Variants of an antibody Fv against an HTH hxlR-type domain-containing protein

The target was an HTH hxlR-type domain-containing protein: MTIACTTGQHSDHDVYAAQCPCRAMLDLLANKWSALAIGALEEGPLRFGELQRCLQGVSPKVLTQTLRRLETFGFLDRTVIPAVPLHVEYSLTELGRSAAVPLGQLRSWVEENVDRSAAVQPCAGD

The starting Fv, with heavy (HC) and light (LC) chains each numbered sequentially: VH: QVQLVQSGAEVKKPGSSVKVSCKASGYTPDEALISWVRQAPGQGLEWMGRIFLPNDSTNYAQKFQGRVTITADKSTSTAYMELSSLRSEDTAVYYCAREERDPLPDEAEDYWGQGTTVTVSS VL: QSVLTQPPSASGTPGQRVTISCSGSSSNIGRHGANWYQQLPGTAPKLLIYDNYDRIRGVPDRFSGSKSGTSASLAISGLQSEDEADYYCAAWDSSLDADVFGGGIKLTVL

Structure prediction before any mutation:
């Protein structure tokens, strides 16, 4: 007999089922760069270069891929304002702002507990 | 990768009109802005106006409002700037500039035409 | 009549750091940021810096931009003879619904 998993039983979707569409959403949001990008956008719209500077260590290619997936899933909007040069901003949708709450809790937990992990190097002053 | 080629030099009489073309070659993404900038002899850059290609919206500098028309023909990848009621003060090099976003990694790209000399003389 | 103000000229010697300033207003640089163009003698302008800080691909990192309030600066470190050019700041102005250029600054490399 299969072992039934009791988590995720409060909706029509089950994150423990391999074929559930919510697995694709979890994969996206569990990505470090997705979580950091959503966090950076909480205070308002940002341009690509501002996001890249905030998300230290991200390559332009990875950031572009991350932002496109987030847009495709409906977590952010890419807005083009026809100023010279073209002004492009990324902003959270209502869905994106709702996802920012649990991701913010994860970020805070990590920041508060990093020193309790034997495998992680101490933060380098930032 | 993108080249902008403008139409040739023109000599015009006061009161006439000039229409300068700017043709893009190579790959041209949808999100692009075409600006027109002129430079009189020995002077600085002067912005005339722009067209945003996705929706054809235009903005013109107040100085040229009513005399300038900027259009684009997507089928030929060509933009146009028409300046009417020419005066001797309109003698300048006229540049087109194309700004677009590289879809990967979403960075600005900037391209300029070679310039078109327009001489207005009586 | 919001116009970006630049000094008319600047100079430096090879290897020096030069800073070129641009003064604007809340309706342009303050709200929308600044862009920087280089025009070498006899050529079309080209964009160096956009959105205050971002270099166009291929622009050396010795060129850097910054913004403070309604003013912007372009810094050129390790000045080279090929940097001798005219430099223009630019910004969108929301009160004019137009782009505005500074008057340009001629940089001479001695």
């Amino acid at each position: 007999m299969t072992i039934a998993c009791t988590t995720g039983q409060h909706s029509d979707h089950d994150v423990y089922a391999a074929q559930c569409p919510c697995r694709a959403m979890l994969d996206l949001l569990a990505n470090k760069w997705s979580a950091l990008a959503i966090g950076a956008l909480e205070e308002g719209p940002l341009r690509f270069g501002e996001l890249q500077r905030c998300l230290q260590g991200v390559s332009p290619k990875v950031l572009t891929q991350t932002l496109r997936r987030l847009e495709t899933f409906g977590f952010l909007d890419r807005t083009v304002i026809p100023a010279v040069p073209l002004h492009v901003e990324y902003s959270l949708t209502e869905l994106g702002r709702s996802a920012a709450v649990p991701l913010g809790q994860l970020r805070s937990w990590v920041e508060e507990n990093v020193d309790r992990s034997a495998a992680v190097q101490p933060c380098a002053g930032d | 990768q993108v080249q902008l080629v403008q139409s040739g030099a023109e000599v015009k009489k006061p009161g006439s009109s000039v229409k300068v073309s700017c043709k893009a070659s190579g790959y041209t993404p949808d999100e692009a802005l075409i600006s027109w900038v002129r430079q009189a002899p020995g002077q600085g850059l002067e912005w005339m106006g722009r067209i945003f290609l996705p929706n054809d919206s235009t903005n013109y500098a107040q100085k040229f409002q009513g005399r300038v028309t900027i259009t684009a023909d997507k089928s030929t990848s060509t933009a146009y700037m028409e300046l009417s009621s020419l005066r001797s003060e309109d003698t300048a090099v006229y540049y087109c500039a194309r700004e677009e976003r590289d879809p990967l990694p979403d960075e600005a790209e900037d391209y300029w035409g070679q310039g078109t000399t327009v001489t207005v003389s009586s | 009549q919001s116009v970006l103000t630049q000094p008319p000229s600047a100079s430096g010697t090879p290897g020096q750091r030069v800073t070129i300033s641009c003064s604007g207003s809340s309706s342009n640089i303050g709200r929308h940021g600044a862009n920087w163009y280089q025009q070498l003698p006899g050529t079309a302008p080209k964009l160096l810096i956009y959105d205050n800080y971002d270099r166009i691909r291929g622009v050396p990192d010795r060129f850097s931009g910054s913004k403070s309030g309604t003013s912007a600066s372009l810094a050129i470190s390790g000045l080279q003879s090929e940097d001798e050019a005219d430099y223009y700041c630019a910004a969108w102005d929301s009160s004019l619904d137009a782009d505005v250029f500074g008057g340009g600054i001629k940089l001479t490399v001695l």

All structures and binding outcomes here were predicted by computation, and none was measured.

1. The first mutant put tyrosine in place of HC Arg101, aspartate in place of LC Tyr53 and leucine in place of LC Trp92. Its predicted grip on the target loosened. The arginine had hydrogen-bonded to the backbone of target Leu86, while the two aromatics had rested on target Arg53 and Ala83. No reliable pose emerged to show which change mattered.

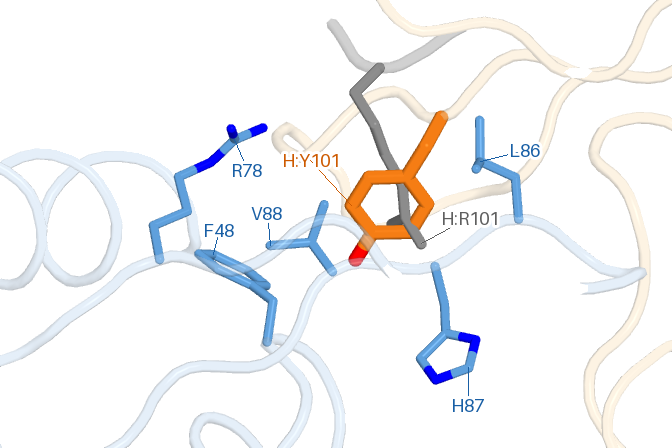
Tyrosine (orange) in place of HC Arg101 (gray), with target residues including Leu86 and Val88 in blue. Each close-up shows one of several predicted models, with close polar atoms joined by dashes; the text follows the consensus of the predictions, so the two can differ.

2. With leucine in place of HC Glu99 and histidine in place of LC Asn35, the computed outcome was negative for binding. Both original residues had touched target Pro85, and the asparagine had hydrogen-bonded to the backbone of target Val84. The new side chains could not be placed with confidence.

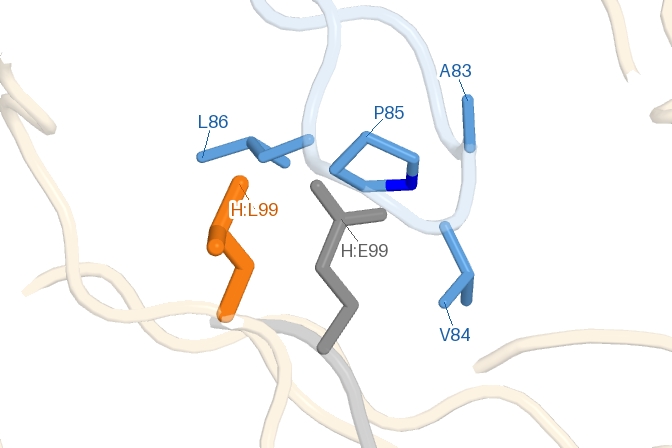
Leucine in place of HC Glu99, beside target Ala83 through Leu86.

3. Taken together, tyrosine in place of HC Leu33 and phenylalanine in place of HC Asp106 may well have weakened predicted binding. The aspartate had formed a salt bridge with target Arg78 and a hydrogen bond with target Tyr90. A phenyl ring can supply neither, a plausible cost, although the mutant's pose was uncertain.

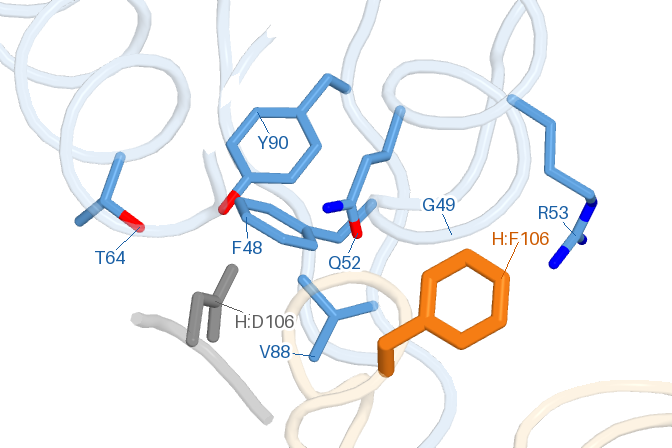
Phenylalanine in place of HC Asp106, overlaid on the parent pose near target Phe48 and Tyr90.

4. A mutant with glutamate in place of HC Arg50, glycine in place of HC Asp106 and glutamate in place of LC Asp51 was expected to lose affinity. These replacements put at risk, respectively, a hydrogen bond to the backbone of target Pro82 and salt bridges to target Arg78 and Arg47. The model was too uncertain to show what survived.

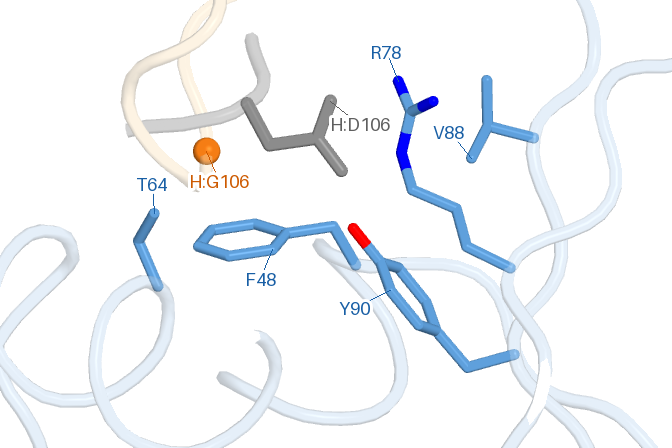
Glycine in place of HC Asp106, overlaid on the parent pose near target Arg78 and Tyr90.

5. With methionine in place of HC Arg50 and tyrosine in place of HC Asp106, the Fv behaved as a compromised binder in the prediction. It had no dependable pose, but methionine lacks the donors that arginine offered target Pro82, and tyrosine lacks the charge that paired with target Arg78.

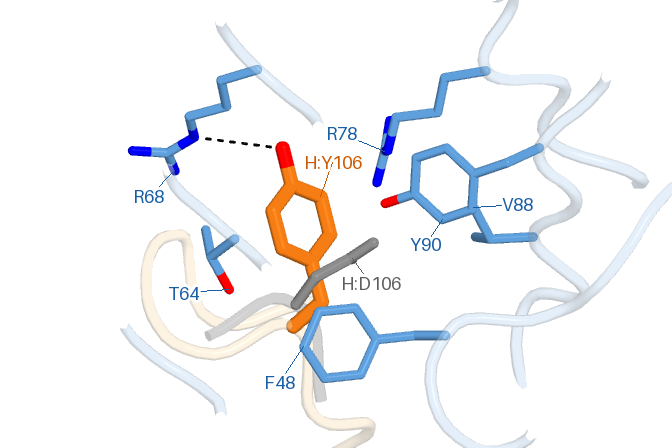
Tyrosine in place of HC Asp106, with target Arg68, Arg78 and Tyr90.

6. Next came phenylalanine in place of HC Glu99. Honestly, this looked like an improvement in predicted binding. The glutamate had lain against target Pro85 and Leu86 without a salt bridge, whereas the ring settled on target Val84 and Pro85. This nonpolar loop probably suited an aromatic face better than an unpaired charge. HC Leu33 also reached target Ala83, and the mutant became the parent sequence.

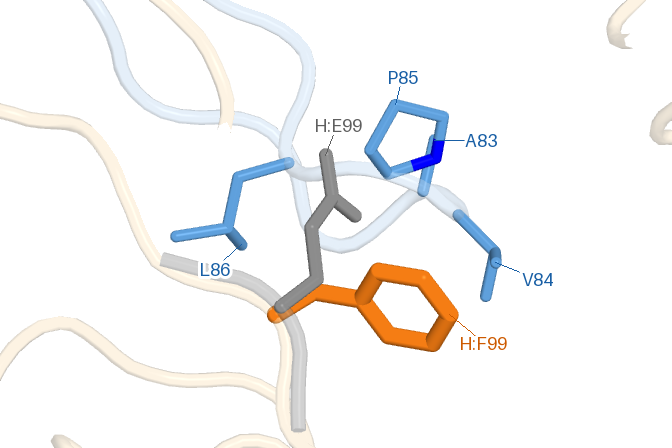
Phenylalanine in place of HC Glu99, beside target Val84 and Pro85.

7. With tryptophan in place of HC Glu31, alanine in place of HC Leu104 and glycine in place of LC Asp99, the modelled grip slackened. Tryptophan still touched target Arg78 and Val80 but gave up the salt bridge. Alanine kept target Thr64 and lost Lys61, while glycine only grazed target Val84. New contacts elsewhere on the target loop apparently did not compensate.

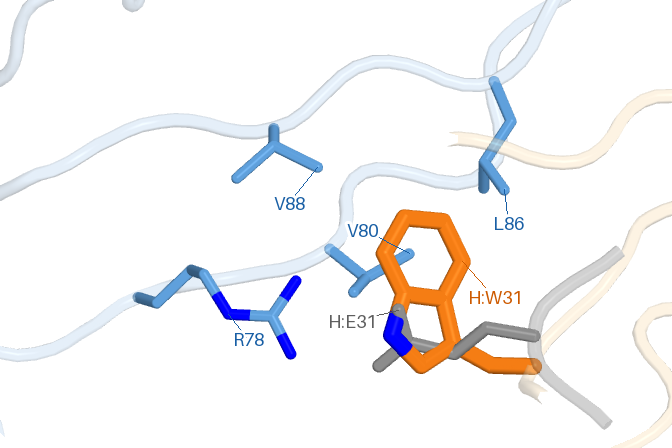
Tryptophan in place of HC Glu31, with target Arg78 and Val80.

8. Phenylalanine in place of HC Arg101, with glutamate in place of LC Asp54, was computed as unfavorable for binding against the parent sequence. The ring could not reproduce arginine's hydrogen bond to target Leu86, whereas glutamate kept the charge that had paired with target Arg53. That made the HC replacement the likelier cause, though no trustworthy pose confirmed it.

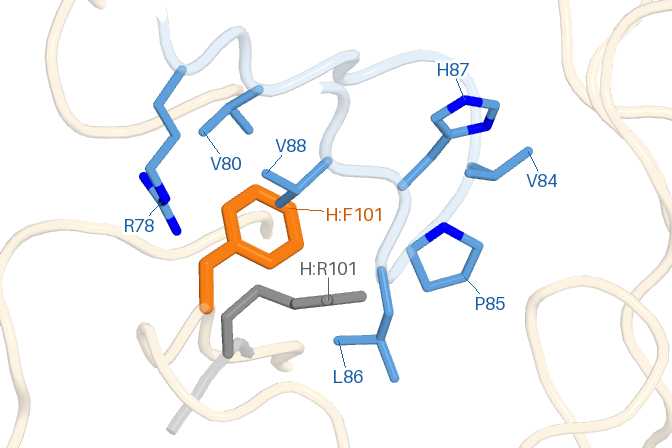
Phenylalanine in place of HC Arg101, with target Leu86 and Val88.

9. As a set, phenylalanine in place of HC Leu33, glutamine in place of HC Asp106 and proline in place of LC Asp51 may well have left predicted binding far weaker. The acids facing target Arg78 and Arg47 vanished together, and a ring might have crowded the target loop where leucine had fitted. The binding geometry remained unresolved.

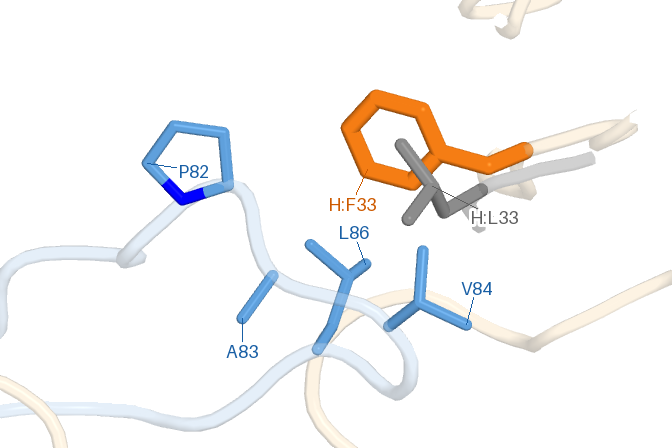
Phenylalanine in place of HC Leu33, with target Pro82, Val84 and Leu86.

10. A mutant carrying tryptophan in place of HC Arg101, tyrosine in place of HC Leu104 and glutamate in place of LC Asp54 was predicted to lose a great deal of affinity. No credible pose was found. Arginine's bond to target Leu86 was again forfeited, and tyrosine may have fitted poorly where leucine had met target Lys61 and Thr64.

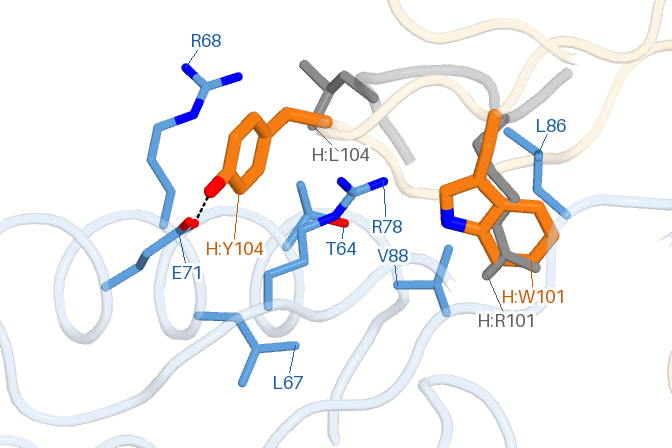
Tryptophan in place of HC Arg101 and tyrosine in place of HC Leu104, with target Thr64, Arg68 and Leu86.

11. With histidine in place of LC Tyr53, the Fv was modelled as a poorer binder. Tyrosine had leaned on target Arg53, while histidine found no lasting partner, suggesting that the larger ring mattered. The losses spread: HC Phe99 left target Pro85, and HC Pro103 lost its backbone hydrogen bond to target Arg68.

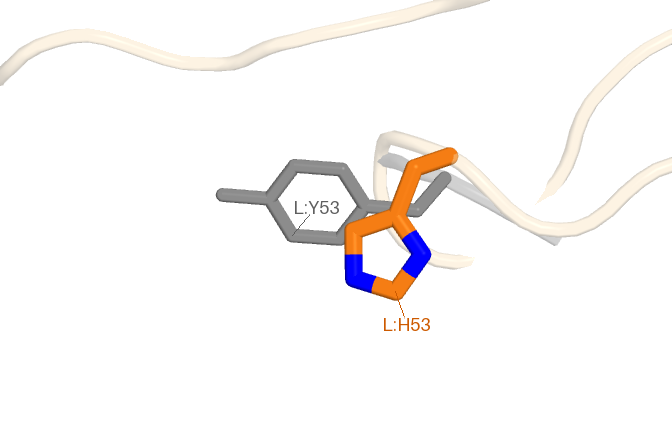
Histidine in place of LC Tyr53, with the parent overlaid on the new pose and no target residue near enough to draw.

12. This mutant combined glutamate in place of HC Asp106 with leucine in place of HC Ala108. Frankly, the prediction looked like a step forward. The longer acid kept its links to target Arg78 and Tyr90 and added a salt bridge to target Arg68. Leucine reached target Pro85, where alanine had made no stable contact. Either could have helped, despite a lost hydrogen bond between LC Asn35 and target Val84. Both entered the parent sequence.

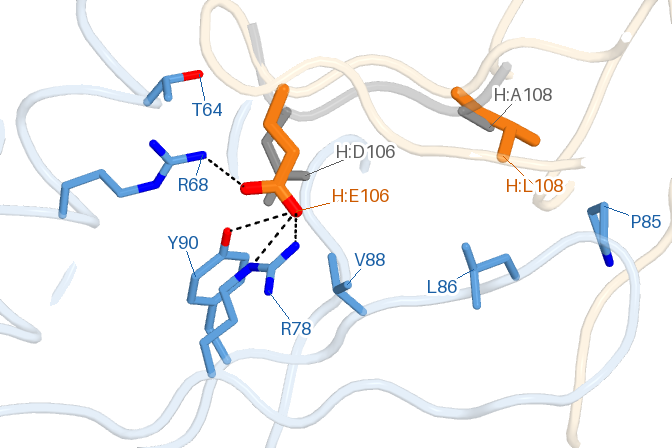
Glutamate in place of HC Asp106 and leucine in place of HC Ala108, with target Arg68, Arg78 and Pro85.

13. With leucine in place of HC Phe99 and aspartate in place of HC Glu100, the predicted grip loosened sharply. The phenylalanine had covered target Val84 and Pro85, while the glutamate had only brushed target Leu86. Losing the ring seemed the likelier cause, but the pose was unreliable and neither replacement was tested alone.

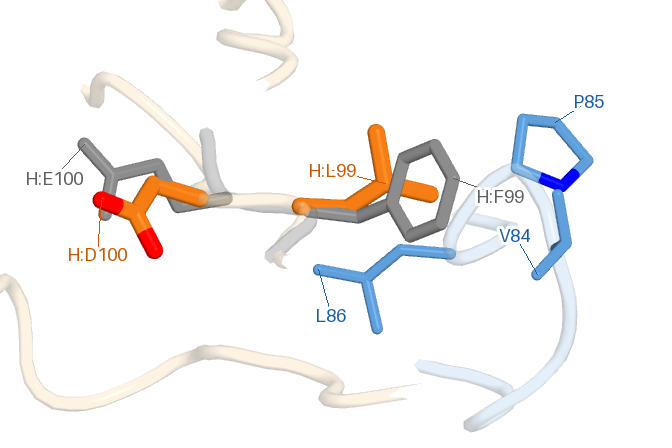
Leucine in place of HC Phe99 and aspartate in place of HC Glu100, with target Val84 through Leu86.

14. For leucine in place of HC Phe52, the computed outcome was strongly negative for binding. The ring had spanned target Val80, Pro82 and Leu86, and leucine scarcely reached the last two. The Fv shifted, and HC Glu31 lost its salt bridge to target Arg78. Hydrophobicity alone was apparently insufficient without the ring's breadth.

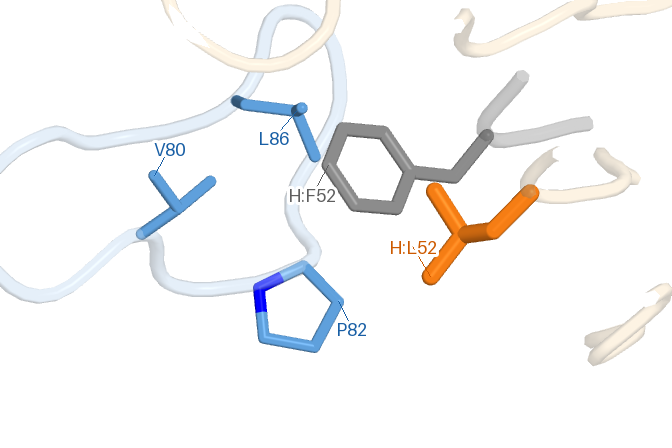
Leucine in place of HC Phe52, with target Val80, Pro82 and Leu86.

15. In combination, arginine in place of HC Ser35, histidine in place of HC Arg50 and glutamine in place of HC Glu100 may well have reduced predicted affinity. Histidine lost the hydrogen bond to the backbone of target Pro82, perhaps for lack of reach. The new arginine found no consistent partner, and glutamine stayed at the edge of target Leu86.

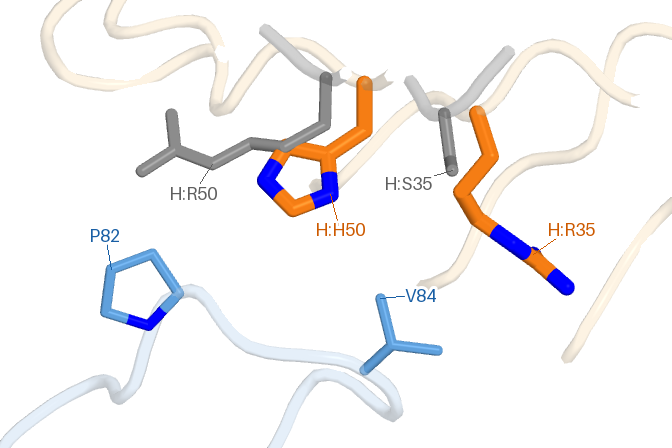
Histidine in place of HC Arg50 and arginine in place of HC Ser35, with target Pro82 and Val84.

16. A mutant with valine in place of HC Leu33, leucine in place of HC Pro103 and threonine in place of HC Pro105 was expected to gain affinity. Valine only skimmed the target loop, and the new leucine preserved a backbone hydrogen bond to target Arg68. Threonine stayed on target Pro60 and took over a backbone hydrogen bond to target Thr64 from HC Glu106. These contacts did not explain the gain, though removing two prolines may have let CDR-H3 relax. All three replacements were kept.

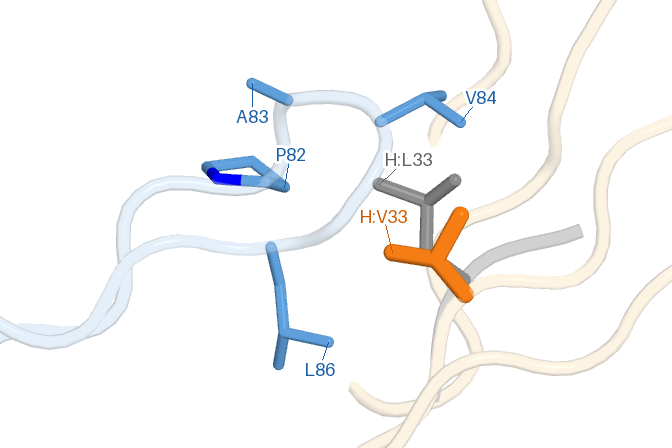
Valine in place of HC Leu33, with target Pro82, Ala83, Val84 and Leu86.

Mutant 16 was the best design, with far better predicted binding than the start. It carried HC Val33, Phe99, Leu103, Thr105, Glu106 and Leu108: VH: QVQLVQSGAEVKKPGSSVKVSCKASGYTPDEAVISWVRQAPGQGLEWMGRIFLPNDSTNYAQKFQGRVTITADKSTSTAYMELSSLRSEDTAVYYCARFERDLLTEELEDYWGQGTTVTVSS VL: QSVLTQPPSASGTPGQRVTISCSGSSSNIGRHGANWYQQLPGTAPKLLIYDNYDRIRGVPDRFSGSKSGTSASLAISGLQSEDEADYYCAAWDSSLDADVFGGGIKLTVL

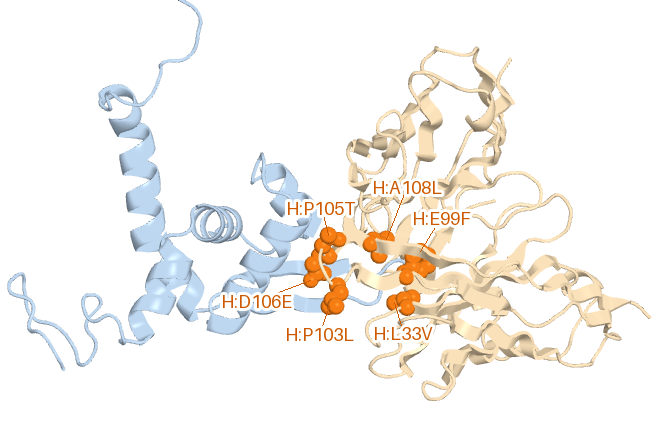
The final complex, with the target pale blue, the Fv pale orange and side chains that differ from the start as orange spheres.

The predictions favored nonpolar cover for the target stretch from Val80 to Leu86. The clearest evidence, from single replacements, supported phenylalanine at HC 52 and HC 99, along with tyrosine at LC 53 against target Arg53. Leucine at HC 108 and the replacements at HC 33, 103 and 105 were favored only as parts of combinations.

Around that core, the preferred designs matched target arginines with acids: HC Glu31 and Glu106 for Arg78, LC Asp51 for Arg47 and LC Asp54 for Arg53. They also retained HC Arg50 and Arg101 to hydrogen-bond with the target loop's backbone. The predictions argued against shrinking the key aromatics and, less directly because other replacements came along, against neutralizing those acids or giving up either HC arginine.